# Designing a minibinder against a PocR domain-containing protein

The target is a PocR domain-containing protein from a Planctomycetota bacterium.

Target sequence: MEELYKSLLSGADMLTEQFKDHLFGMTELEGPVLMLVNDQGELCANHPSRIAFLNESPAILPAICRQIDDGYDPCVYAVDGGCIIGTQLATEKTHCGRFLMYLPGYRSETVQANMDLFELLLGQIQLICQLLEKNNQLHRRHLSALSKDPAALCS

Starting binder sequence: NIFKEIAKFILVASVDALEKFSGEGDAEEIFDELDEKAEEKSDGSSRESWAEKYREAKDKIDEEDASTEELKESAFVLSAILKAAIEEFN

Predicted complex (target, then binder):
């Protein structure tokens, strides 16, 4: 039942939830803070308490998202005590929003000096998103085939 | 070192995505198919298999002393595997 309900969600919402579930449990408490900002501007983070300063500076997230949406990607944005780096999170078929990382204790100049490394890593995040989408497409084809051919349920 | 933490995080995420993509099968089945396709396109030169590269990259996740260069190389390998899985599987 829950699996069928999830398969009825929009492709963007489903992919975003899978991506969040996939990534948000992986970092240690002292590591980067992972964030997703959807098309409605809603923020989800793996360690929300570590980005509480964003509530005191509510213009930061909209500014980052505008830069990414305008094609300034990856975006590196200086904040007090660190920086935020961000990229569009999308596939050819689906726009999921923006993926952001808060890097405490790192100045934006240090990140920009190593942008080739960060571009590689953010590119890999994009590939993970595309693979999850591919998996969903293959899974939907399998479920569709089962509904059209009851004999396939026996295999 | 935050660079190493981010790289290890991405390696873990890539491994987990590939393992989920294999579904009920072993992730090794993905690499067997990729190695078969690479052999079909081979000009006879020797190359390291995707399965061997994948295992090496997974091992870096568990190494506390992996260098930034080793993690970057593993990230390149996993990027290539991810791209191949996206493009080659039907």
């Amino acid at each position: 039942m829950e699996e069928l309900y999830k398969s009825l969600l929009s492709g963007a919402d489903m992919l975003t939830e899978q991506f969040k579930d996939h990534l948000f449990g992986m970092t240690e408490l002292e590591g980067p803070v992972l964030m997703l900002v959807n098309d409605q501007g809603e923020l989800c983070a793996n360690h929300p308490s570590r980005i509480a300063f964003l509530n005191e500076s509510p213009a930061i997230l909209p500014a980052i998202c505008r830069q990414i949406d305008d094609g300034y990607d990856p975006c590196v944005y200086a904040v007090d005590g660190g920086c935020i780096i961000g990229t569009q999170l999308a596939t050819e078929k689906t726009h999921c929003g923006r993926f952001l990382m808060y890097l405490p204790g790192y100045r934006s100049e240090t990140v920009q000096a190593n942008m080739d490394l960060f571009e590689l890593l953010l590119g890999q995040i994009q590939l993970i998103c595309q693979l999850l989408e591919k998996n969903n497409q293959l899974h939907r084809r399998h479920l569709s085939a089962l509904s059209k051919d009851p004999a396939a349920l026996c295999s | 070192n935050i660079f190493k933490e981010i790289a290890k995080f991405i390696l873990v995420a890539s491994v987990d995505a590939l393992e989920k993509f294999s579904g009920e099968g072993d992730a090794e089945e993905i690499f067997d198919e990729l190695d078969e396709k690479a052999e079909e396109k081979s000009d006879g030169s020797s190359r390291e298999s995707w399965a061997e590269k994948y295992r090496e990259a997974k091992d870096k996740i568990d190494e506390e002393d992996a260098s930034t260069e080793e993690l970057k190389e593993s990230a390149f390998v996993l990027s290539a595997i991810l791209k191949a899985a996206i493009e080659e599987f039907n």

All structures and outcomes here are computed, and none has been confirmed by experiment.

## L18K

Is L18K tolerated without loss of affinity?

No, predicted affinity falls sharply. Binder L18, in helix 1, only grazes target L131, yet with lysine there the binder finds no reliable placement on the target. So light a contact hardly explains the loss, though leucine may also support the binder's own fold. The starting sequence remains the working design.

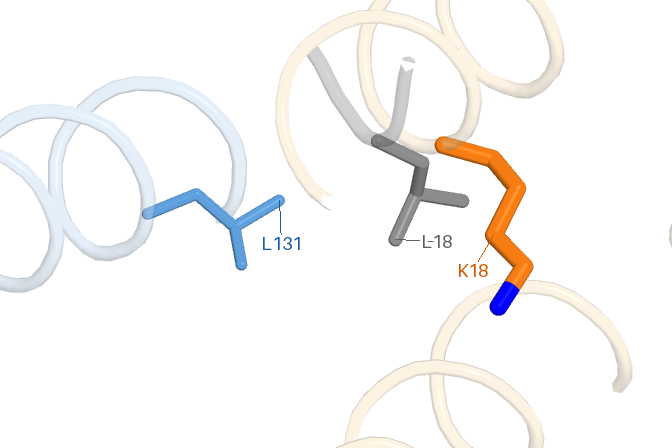
L18K beside target L131, with the old side chain in gray, the new one in orange and the target in blue. Only one of the repeated predictions is pictured each time, with dashes for its possible hydrogen bonds; the text counts only contacts that most of the models share.

## D16Y

Which binds the target more strongly, D16Y or the working design?

The working design does, by a wide predicted margin. Binder D16, in helix 1, rests against target M26. The tyrosine variant has no dependable docked position, perhaps because the large ring is hard to accommodate there. D16 stays.

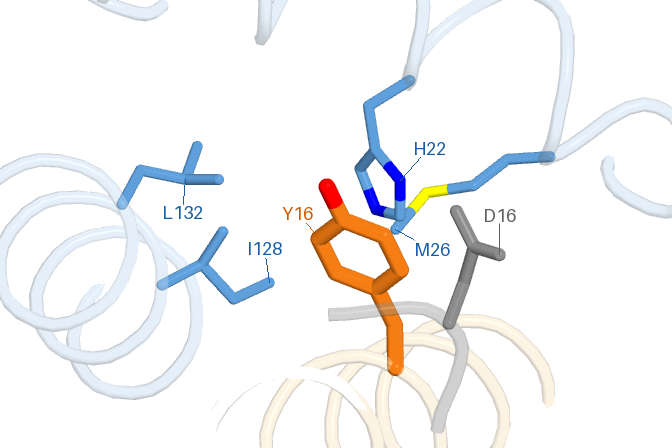
D16Y with target H22, M26, I128 and L132.

## I6F/F76P

Does I6F/F76P sacrifice binding strength?

Yes, predicted strength drops. In binder helix 1, I6 lies against target L103, whereas F6 reaches target P32, M101, F118 and L121. In binder helix 4, F76 has no consistent target contact, whereas P76 meets target L120. The added contacts bring no net benefit. Proline lacks a backbone hydrogen-bond donor and may strain the helix, but the two effects cannot be separated. Neither substitution is kept.

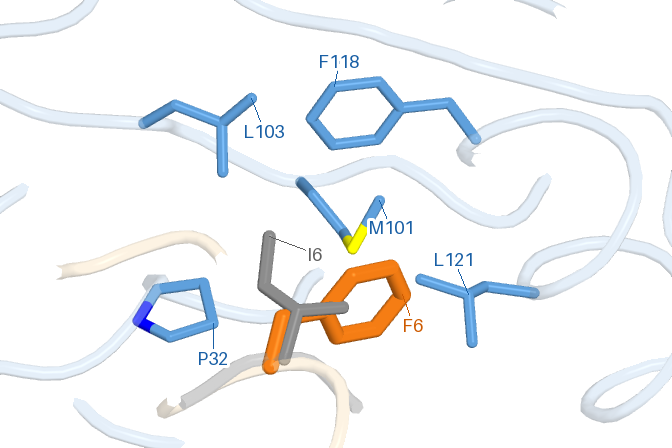
I6F with target P32, M101, L103, F118 and L121.

## F3Q/A7P/V12L

Can the binder take F3Q/A7P/V12L without losing affinity?

Yes, predicted affinity is about the same. All three sit in binder helix 1. F3 lies across target Y106, T110, N114, L117 and F118, while Q3 offers just a hydrogen bond to N114. Binder residue 7 moves from target L121 to L117, and binder residue 12 loosens its contact with target M26.

Meanwhile, binder A75, K83 and N90 gain contacts with target Q124, L127 and K134, respectively, which may offset the lost aromatic packing. The working design is unchanged.

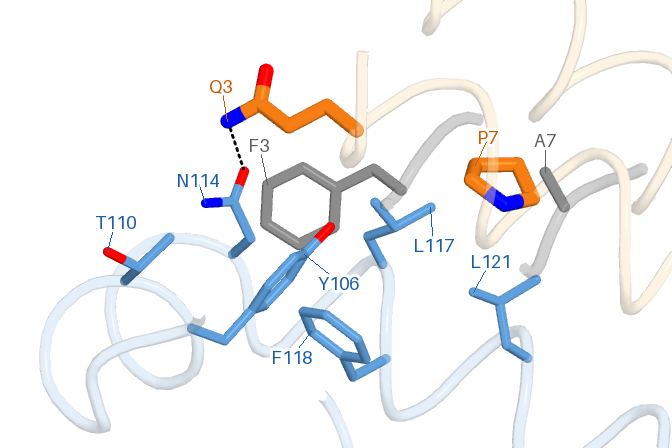
F3Q and A7P with target Y106, T110, N114, L117, F118 and L121.

## I6L

How does I6L rank against the working design?

The variant is predicted to bind more strongly. Binder residue 6 exchanges its contact with target L103 for a nonpolar cluster of target P32, M101 and F118. Nearby, binder I2 gains target G31 and P32, and binder E5 gains target L29.

Leucine is the same size as isoleucine but branches farther from the backbone, which probably suits both this pocket and the helix. I6L enters the working design.

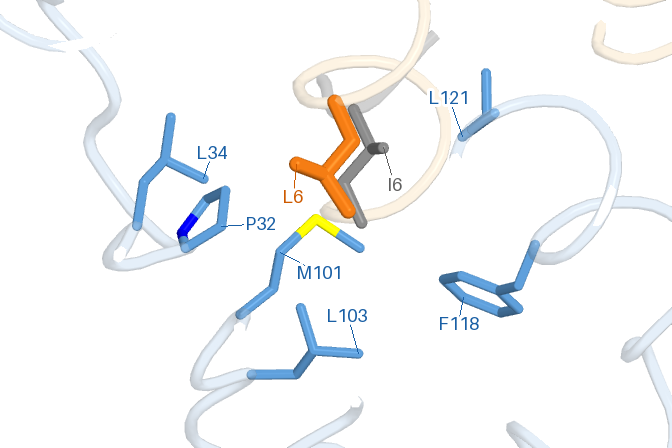
I6L with target P32, L34, M101, L103, F118 and L121.

## I61F

Does I61F cost binding strength?

Yes, the predicted cost is large. Binder residue 61, in helix 3, has no lasting target contact with either side chain. Elsewhere, the hydrogen bond to target Q124 passes from binder S14 to the backbone of binder A75, and A75 loses target L120. The effect seems indirect, possibly from a bulky ring disturbing how the binder's helices fit together. I61 stays.

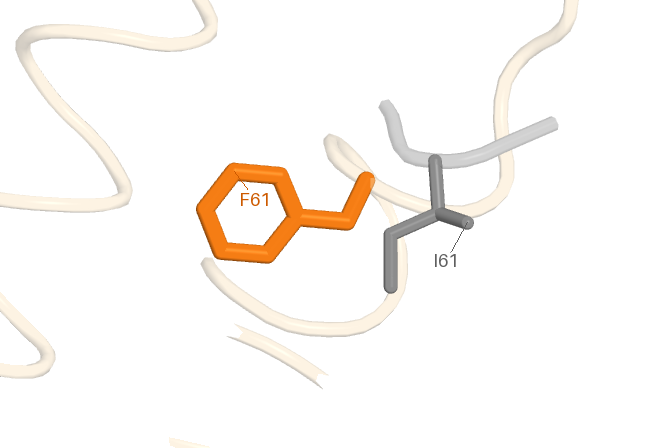
I61F, with no target residue near enough to be drawn.

## F89Y

Is affinity preserved with F89Y?

No, predicted affinity declines. Binder F89, in the loop at the chain's end, makes a backbone hydrogen bond to target K134. Y89 leans on target L138 instead, and binder I2 loses target G31. The added hydroxyl may reposition the tail, trading the hydrogen bond for less useful packing. The substitution is dropped.

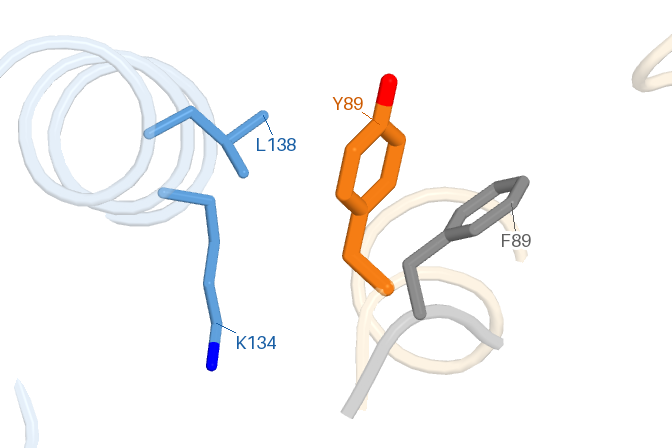
F89Y with target K134 and L138.

## I10L/L18G

Which is the stronger binder, I10L/L18G or the working design?

The working design is predicted to be far stronger. In its helix 1, I10 nestles against target L121, Q124 and I125, and L18 now sits firmly against target L131. The variant cannot be placed with confidence. Glycine removes a hydrophobic side chain and tends to loosen helices, so it is the likelier culprit, though this pair alone cannot show that. Neither substitution is retained.

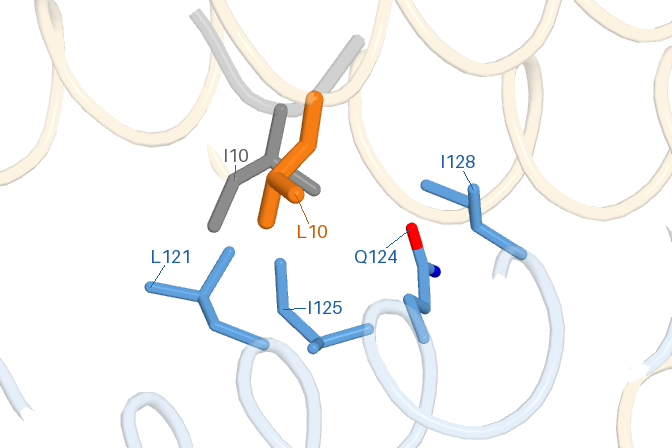
I10L with target L121, Q124, I125 and I128.

## I2V/I10L/Y54F

Does I2V/I10L/Y54F give up binding strength?

No, predicted strength improves. Near the start of the binder, V2 keeps target P32 and Y106 but gives up isoleucine's contacts with G31 and L103. Binder L10 meets the same target residues as I10, and binder residue 54, in helix 3, has no regular target contact before or after. Binder K72 gains target L120, while binder E5 loses target E30.

These contacts do not reveal which substitution helps. Still, leucine is evidently acceptable at position 10, which points further to L18G as the source of the previous loss. All three join the working design.

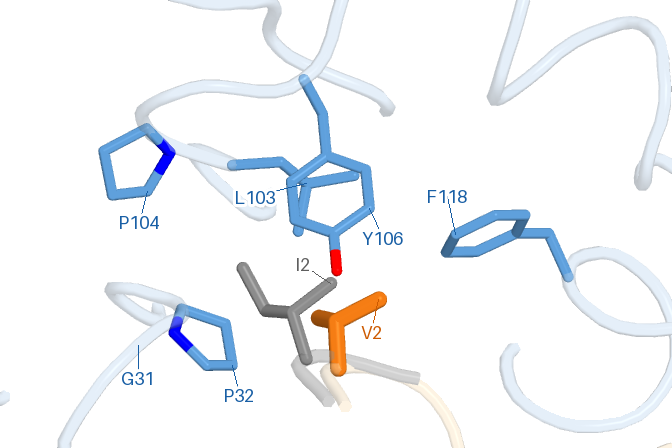
I2V with target G31, P32, L103, P104, Y106 and F118.

## L18M

Does the binder tolerate L18M?

No, much of its predicted affinity is lost. Binder L18 presses against target L131, whereas M18 only brushes it. Methionine is hydrophobic too, but unbranched and more flexible. With lysine and a glycine-containing variant also faring badly, the position appears to need leucine's particular shape. L18 stays.

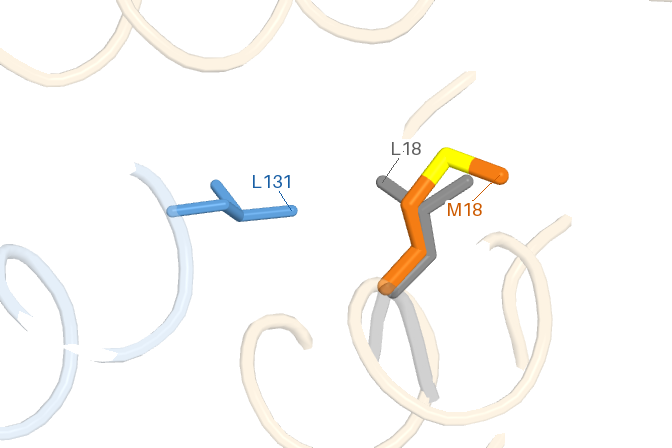
L18M beside target L131.

## L6R/F21L

Where does L6R/F21L stand relative to the working design?

It is predicted to bind far more weakly. Binder L6 sits among target P32, M101 and L121, and binder F21, farther along helix 1, spans target L131, K134, N135 and L138. The variant has no trustworthy bound arrangement. Arginine brings charge to a nonpolar pocket and leucine shrinks a broad aromatic contact, so either or both could be responsible. Both are discarded.

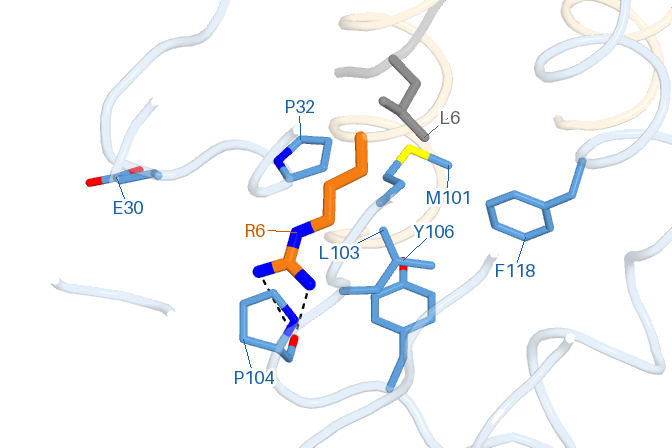
L6R with target E30, P32, M101, L103, P104, Y106 and F118.

## L82Q/A85M

Is binding strength sacrificed with L82Q/A85M?

Yes, the predicted loss is large. Both positions lie in binder helix 4. Q82 keeps leucine's contact with target L127 and adds a hydrogen bond to the backbone of target Q124. M85, like the alanine before it, scarcely reaches target L131.

The contacts do not explain the drop. Partly burying a polar amide may cost more than its hydrogen bond repays, or methionine may crowd the binder's core. Neither is carried forward.

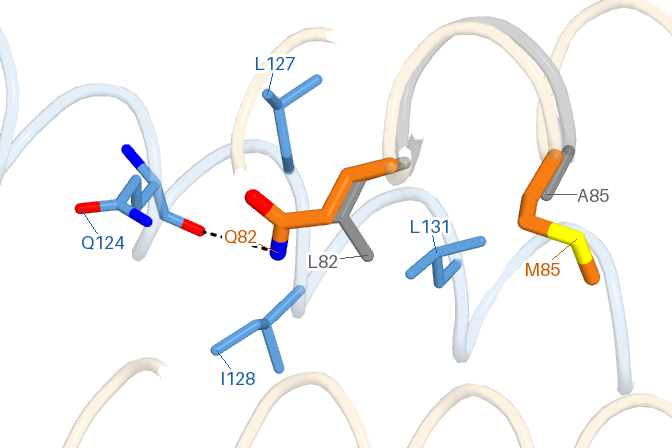
L82Q and A85M with target Q124, L127, I128 and L131.

## D16Q/T68V

Is D16Q/T68V tolerated without loss of affinity?

Yes, and predicted affinity even improves. In the working design, binder D16 touches and hydrogen-bonds to target H22, while Q16 only skims target H22 and M26. In binder helix 4, V68 lies against target L117, as threonine does. Binder E5 regains target E30, and binder A13 gains target M26.

Valine replaces a hydroxyl with a methyl beside a target leucine, and glutamine favors helices more than aspartate does. Either could account for the gain. Both enter the working design.

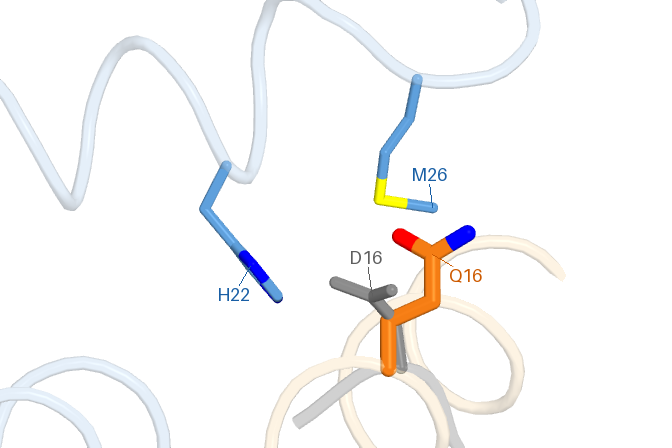
D16Q with target H22 and M26.

## L71N

Which binds more tightly, L71N or the working design?

The working design is predicted to bind much more tightly. Binder L71, in helix 4, lightly touches target L117, but N71 meets the distant target K134 as the binder shifts position. Binder F3, K20 and V68 lose target N114, H22 and L117, respectively, although some new contacts form along helix 1. Leucine may help maintain the helix packing that orients the binder. L71 stays.

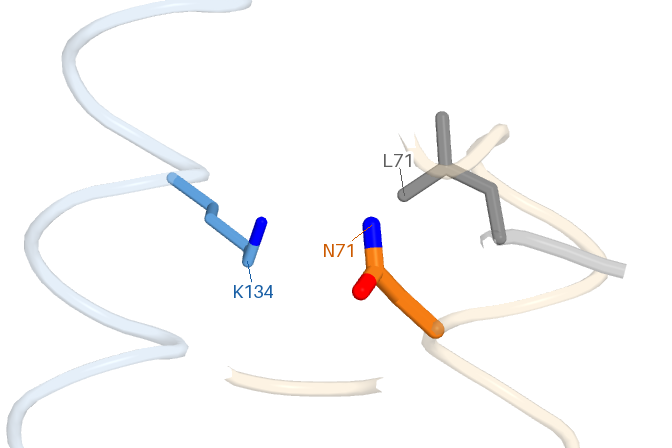
L71N with target K134, the old binder superimposed on the new pose.

## K20Q/D62S/L71N

Does K20Q/D62S/L71N weaken binding?

Yes, predicted binding weakens. Binder K20, in helix 1, hydrogen-bonds to target H22, whereas Q20 has only glancing contact with target H22, L132 and N135. In binder helix 3, D62 has no stable target contact, while S62 just reaches target E92 and Q130.

The binder shifts again, with its N71 against target K134 and its V68 off target L117. This resemblance implicates L71N, though the loss is smaller than with that substitution alone. None of the three is kept.

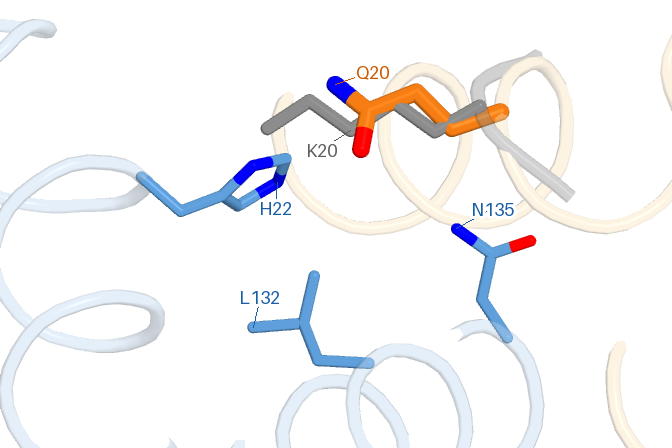
K20Q with target H22, L132 and N135.

## What does this target want from a binder?

The best design carries I2V/I6L/I10L/D16Q/Y54F/T68V and is predicted to bind far more strongly than the starting one.

Final binder sequence: NVFKELAKFLLVASVQALEKFSGEGDAEEIFDELDEKAEEKSDGSSRESWAEKFREAKDKIDEEDASVEELKESAFVLSAILKAAIEEFN

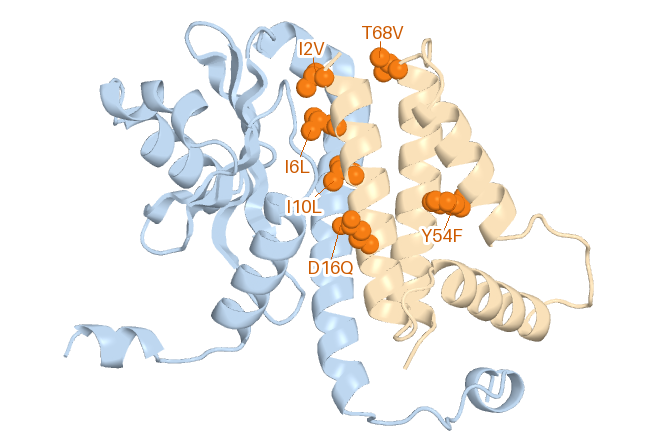
The final complex, with the target in pale blue, the binder in pale orange and side chains that differ from the start as orange spheres.

The predictions favor a largely hydrophobic face built from two binder helices. In helix 1, leucine at position 6 fits among target P32, M101 and L121, and is the only gain traced to a single substitution. Leucine at position 18, against target L131, is preferred to every alternative tried. Binder position 10 accepts leucine or isoleucine against target L121 and I125.

Aromatic binder residues cover broader patches: F3 by target Y106 and F118, F9 by target M26 and L34, and F21 by target L131 and L138. Of these, F3 can be replaced in at least one combination. In binder helix 4, nonpolar V68, A75, L82 and I86 follow target L117, L120, L127 and L131.

Polar contacts complete the modelled interface. Binder K72 forms a salt bridge with target D116, and binder E5, K20 and F89 hydrogen-bond to the target's E30–G31 backbone, H22 and K134, respectively.

The predictions disfavor tyrosine at binder positions 16 and 89, phenylalanine at 61 and asparagine at 71. Less certainly, they argue against arginine at binder position 6, glutamine at 82 and proline at 76. Overall, they favor modest, well-fitting changes over extra contacts, with care even for residues that hardly meet the target.